Biochemist: The target is Mastadenovirus E4 ORF5: MSLLPLPPPIFGADAEGYRFWLETALLEARQALLFYSTWSPSHRQLSCLIALLTSALHRLDLVCLRDRARARSSEFQLLLWRKTTWLHGKYERVRTNLIDLMLDGELRRATRASTPGPDSSSC

The starting minibinder is: MALKYSAAERARRSREWQARYQRRMERLLRRVRESGGAISIKEALAEYIRINLRTVREIVAIGSPEEELQANMARLKRYADFYLDLLLAALRAQ

Structural biologist: Every structure and binding outcome here is a prediction from a modelled interface, not a measurement.

Biochemist: The first step swaps the binder's Q to Y at position 22 and D to E at 81. Good or bad for binding?

Structural biologist: Neither, by prediction, so the starting design remains the parent sequence. Position 22 has no stable target contact either way. On binder helix 3, position 81 trades a salt bridge with target R95 for packing against target I99, perhaps an even exchange.

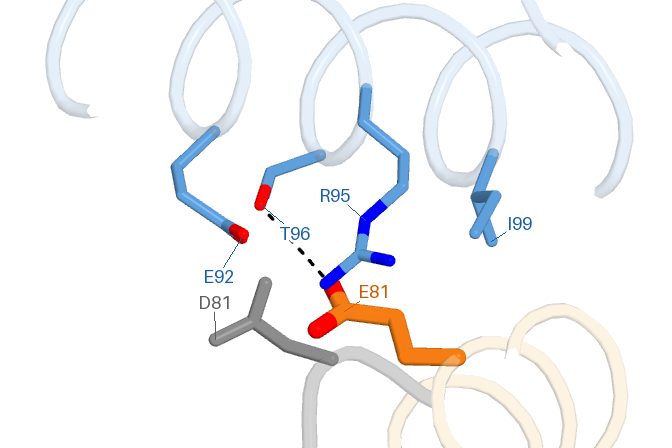
D to E at 81 near target R95 and I99, with the old side chain gray, the new one orange and target residues blue. Throughout, dashed lines are the polar contacts of just the one model drawn; the text goes by what most predictions agree on, which may be fewer bonds.

Biochemist: Is binding preserved with L to F at 53 and L to E at 69?

Structural biologist: No, predicted binding falls sharply. Binder L53, on helix 2, lies against target M102 and E106, while L69 covers target L107. The variant cannot be placed reliably, so crowding by the ring or an unwelcome charge beside that leucine is only a guess.

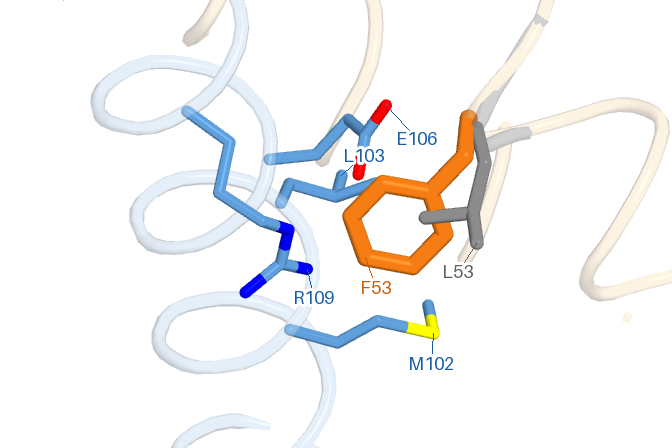
L to F at 53, overlaid on the earlier pose, near target M102 and E106.

Biochemist: If L to V at 69 and K to H at 77 were the only differences, would binding remain the same?

Structural biologist: Yes, roughly, in the prediction, and neither swap is kept. The pose shifts, and the shorter valine only grazes target L107. Histidine preserves packing against target D100 and L103, and hydrogen bonds to target D100 and D104 may compensate for lysine's lost salt bridge with D104.

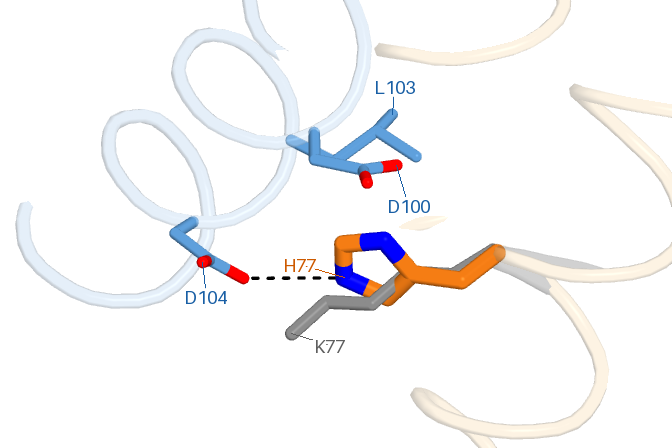
K to H at 77 near target D100, L103 and D104, with the old binder overlaid on the new pose.

Biochemist: Take I to K at 49, L to K at 53, D to R at 81 and L to Q at 88. Improvement or liability?

Structural biologist: It improves predicted binding and becomes the parent sequence. In a shifted pose, binder R81 pairs with target D100 and rests against T96 and I99, replacing aspartate's bridge to target R95. Where leucine made little contact, Q88 hydrogen-bonds to the target's L3 backbone and meets L4 and P5. Binder K49 keeps target M102 but loses F35; K53 keeps target E106 but loses M102. The new polar pairings plausibly help, though no swap is isolated.

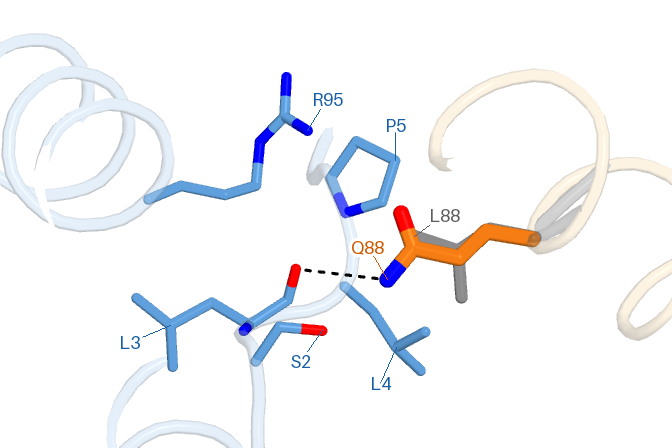
L to Q at 88 near target L3, L4 and P5, with the old binder overlaid on the new pose.

Biochemist: Do M to F at 1, K to N at 53, A to I at 80 and R to Y at 81 weaken or strengthen the grip?

Structural biologist: They weaken the modelled grip. Binder position 1 stays out of contact, N53 adds a hydrogen bond to target E106, and I80 meets target I99 and L103 more fully than alanine. But tyrosine forfeits the salt bridge to target D100, and binder N52 and L76 leave target L103, which may outweigh those gains.

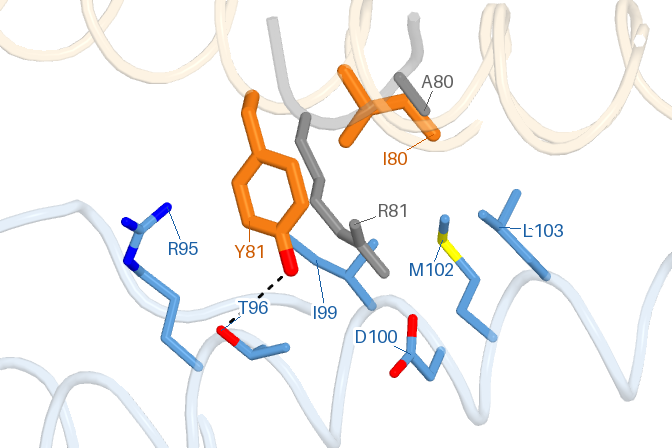
R to Y at 81 and A to I at 80 near target I99, D100 and L103.

Biochemist: Do K to W at 53, V to I at 56, M to F at 73 and Q to D at 88 make a gain-of-binding variant?

Structural biologist: No, the predicted loss is large. The pose moves: W53 still meets target E106, I56 trades target L107 for L103, and binder F73 and L76 lose L103. D88 bridges to target R95 but gives up the backbone hydrogen bond. The bulkier side chains may disturb how the helices fit together.

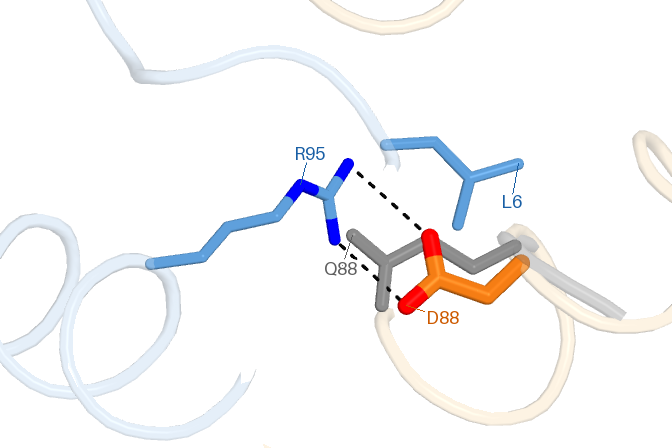
Q to D at 88 near target L6 and R95, with the old binder overlaid on the new pose.

Biochemist: Good or bad for binding: N to S at 52 and M to V at 73?

Structural biologist: Good, the prediction says, and both join the parent sequence. Serine only brushes target M102 and L103, where asparagine packed, and valine keeps target L107 while releasing L103. Binder V56 now reaches that L103, so smaller neighbours may let it settle closer.

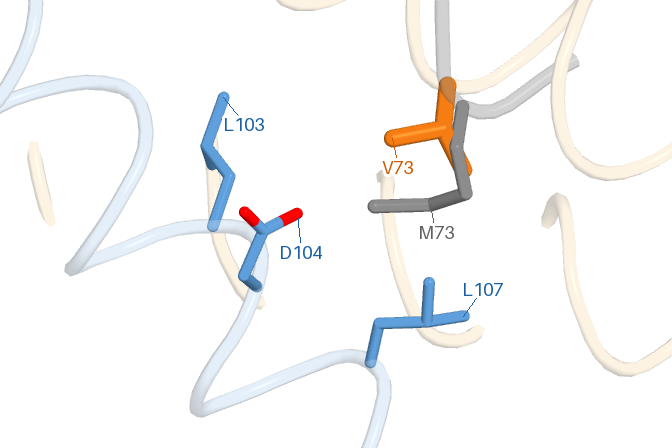
M to V at 73 near target L103 and L107.

Biochemist: Does binding survive K to L at 77 and R to S at 81?

Structural biologist: No, it is predicted to drop steeply, with no dependable pose. In the parent sequence, K77 and R81 form salt bridges with target D104 and D100 while packing against the same target helix. Neither replacement is charged, a likely reason for the loss.

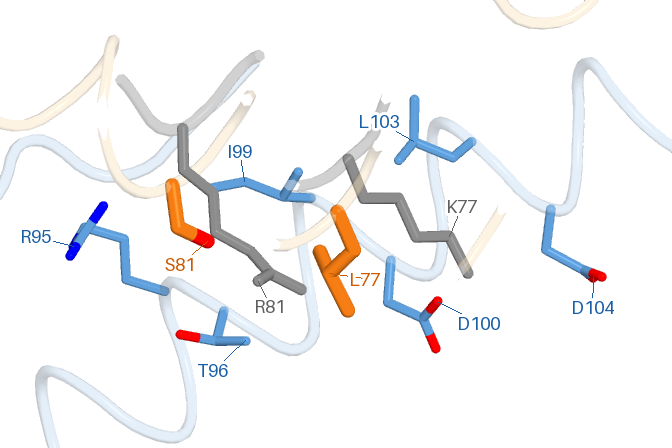
K to L at 77 and R to S at 81, with target D100 and D104.

Biochemist: Would binding stay the same with Y to F at 48, K to R at 53, V to L at 56 and K to Q at 77?

Structural biologist: No, computed binding decreases greatly, and the new contacts are uncertain. Beforehand, Y48 skims target I99 and M102, K53 meets target M102 and E106, and V56 nestles among target L103, E106 and L107. Glutamine cannot reproduce K77's salt bridge, but the earlier histidine variant manages without it, so crowding at 56 may contribute.

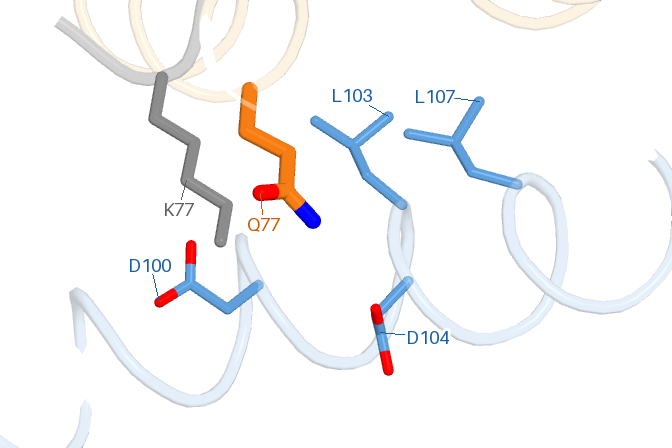
K to Q at 77, with target D100, L103 and D104.

Biochemist: Does swapping back K to I at 49 and Q to L at 88 improve binding, or is it a liability?

Structural biologist: It's a predicted liability. Isoleucine hardly reaches target M102, which lysine's long chain lies against. Leucine retains glutamine's packing with target L4 and P5, so the visible loss is at 49, although either swap could be responsible.

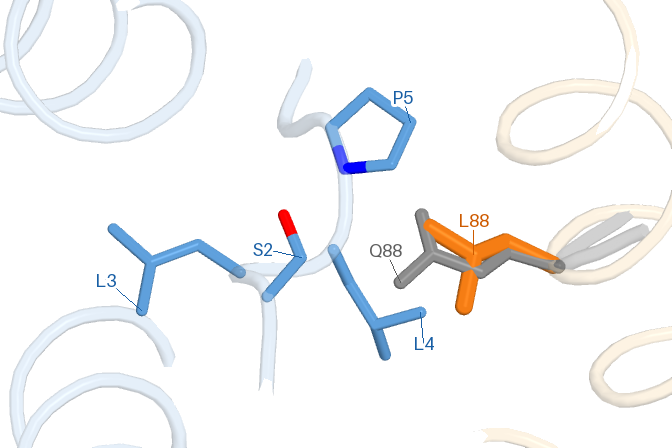
Q to L at 88 near target L4 and P5.

Biochemist: Is the grip weaker or stronger with S to T at 52, K to E at 53, L to F at 69 and R to Q at 92?

Structural biologist: Far weaker in the prediction, with no trustworthy placement. In the parent sequence, S52 makes slight contact, L69 covers target L107, and R92 meets target L4 and hydrogen-bonds to the P5 backbone. Glutamate at 53 would put negative charge beside target E106, where lysine packs, so repulsion is one possible cause.

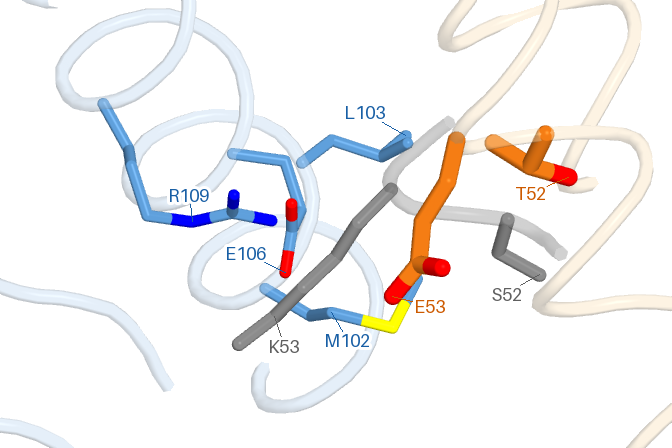
K to E at 53 and S to T at 52, with target M102, L103 and E106.

Biochemist: Should V to T at 73 with A to I at 80 count as a gain of binding?

Structural biologist: No, modelled binding suffers badly. The more polar threonine nearly loses valine's contact with target L107. I80 presses on target L103, but binder V56 and L76 lose that residue, and R81 loses target I99. Isoleucine may be wedging the helices apart.

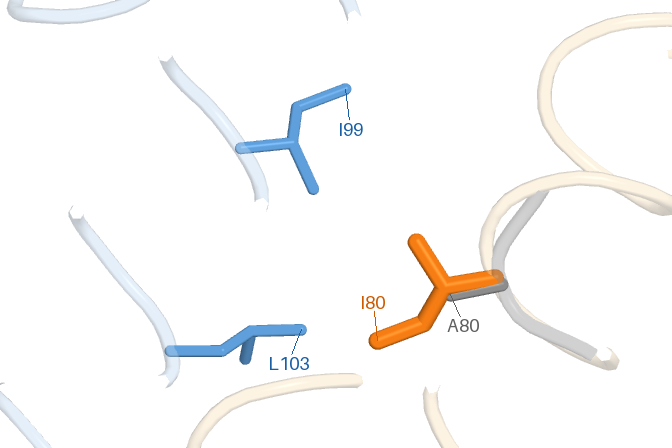
A to I at 80 near target I99 and L103, with the old binder overlaid on the new pose.

Biochemist: Good or bad: Y to F at 48, L to I at 84, D to E at 85 and Q to E at 88?

Structural biologist: Neither, as predicted binding holds about level, and the parent sequence stays. F48 picks up target L3, and I84 keeps target I99 while trading S2 for R95. The salt bridge to target R95 passes from binder position 85 to 88, whose packing moves from target L4 and P5 to L6. Gains and losses seem to cancel.

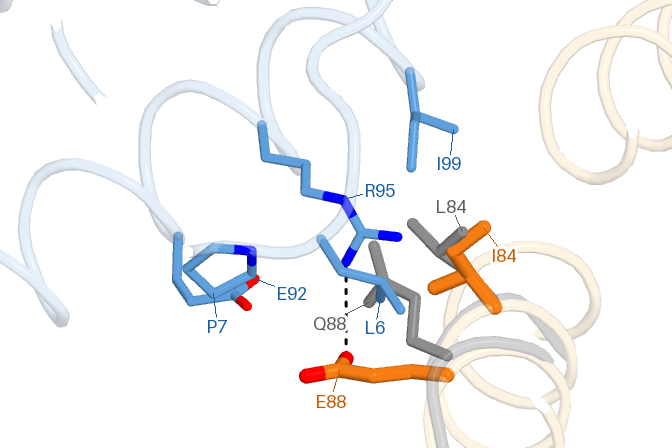
Q to E at 88 and L to I at 84 near target L6, R95 and I99, with the old binder overlaid on the new pose.

Biochemist: Is binding preserved with Y to K at 79, F to Y at 82 and L to E at 86?

Structural biologist: Preserved and improved, by prediction, making this the parent sequence. None of these helix 3 positions steadily touches the target before or after, so any effect appears indirect. Elsewhere, binder Y48 and L84 gain target L3, Q88 exchanges packing on target L4 for a hydrogen bond to its backbone, and R92 loses its bond to target P5.

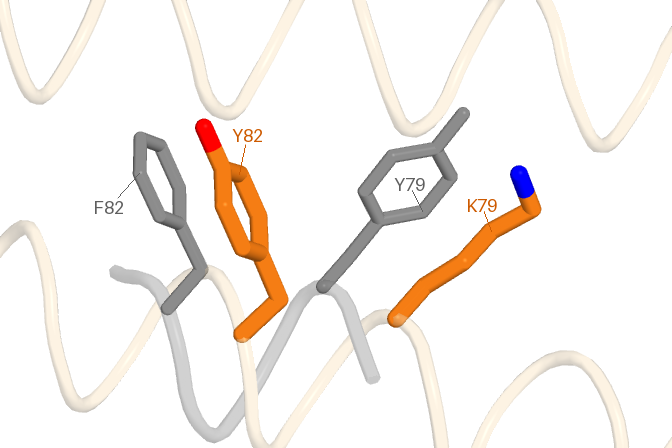
Y to K at 79 and F to Y at 82, with no target residue close enough to draw.

Biochemist: If a step changed only K to R at 4, K to L at 53, E to A at 67 and Q to F at 88, would binding remain the same?

Structural biologist: No, a large decrease is expected. Binder positions 4 and 67 stay off the interface, and L53 keeps target M102 and E106. Phenylalanine lies along target L3 to P5 but cannot make glutamine's hydrogen bonds to the target's L4 and L6 backbone or R95. That loop seems to need more than hydrophobic cover.

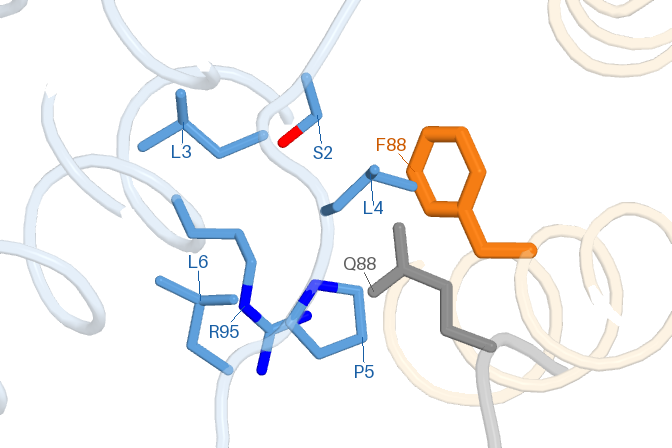
Q to F at 88 near target L3 to L6 and R95.

Biochemist: Are Y to W at 48, K to R at 49, R to Y at 81 and Q to N at 88 an improvement or a liability?

Structural biologist: A severe liability in the model. W48 leaves target L3 for I99 and M102, and R49 loses the hydrogen bond to target S2. Y81 replaces the salt bridge to target D100 with a hydrogen bond. Asparagine loses glutamine's hydrogen bonds, perhaps because it is a carbon shorter.

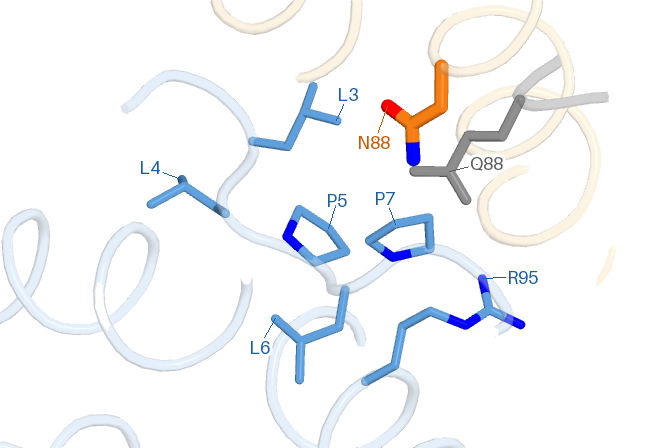
Q to N at 88, with target L4 to P7 and R95.

Biochemist: Do R to Y at 57 and L to W at 69 weaken or strengthen the grip?

Structural biologist: They greatly weaken the predicted grip. Tyrosine touches target A110 but surrenders arginine's salt bridge with target E106. Tryptophan still covers target L107, while binder K53 loses target M102 and Y48 loses target L3. Lost charge and added bulk could both matter.

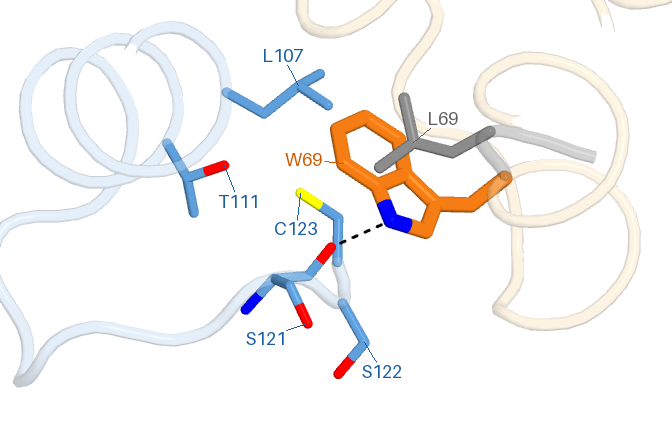
L to W at 69 near target L107 and T111.

Biochemist: Is E to R at 26 with I to P at 41 a gain-of-binding variant?

Structural biologist: No, the predicted effect is about neutral, and neither is kept. Binder position 26 has no lasting contact either way, and position 41 goes from none to grazing target M1, probably too little to matter.

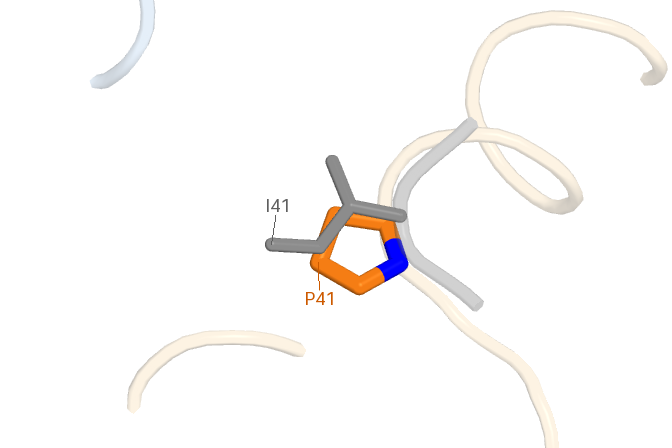
I to P at 41, with no target residue close enough to draw.

Biochemist: Which design is best overall?

Structural biologist: The parent sequence from the step at 79, 82 and 86, predicted to bind far better than the start, with a confidently modelled interface: MALKYSAAERARRSREWQARYQRRMERLLRRVRESGGAISIKEALAEYKRISKRTVREIVAIGSPEEELQANVARLKRKARYYLDELQAALRAQ

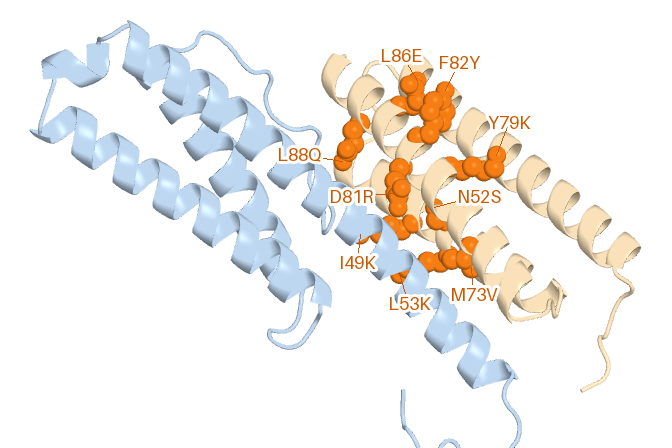
The final complex, with the target pale blue, the binder pale orange and side chains that differ from the start as orange spheres.

Biochemist: What does this target want from a binder?

Structural biologist: The predictions favor modest aliphatic side chains at binder 56, 60, 69, 73 and 76, covering target L103, L107 and A110. Around them, they favor positive residues at 57, 77 and 81 facing target E106, D104 and D100, lysines at 49 and 53 along target M102, and an acid such as D85 near target R95. The target's N-terminal loop takes packing from binder Y48 and L84, and backbone hydrogen bonds from the long polar side chains of Q88 and R92.

Because the swaps come in groups, each warning is an inference. The predictions favor keeping 52 and 80 small, and avoiding aromatics at 53, 69, 73 and 81, acids at 53 and 69, wholesale loss of the positive charges, and short or hydrophobic side chains at 88.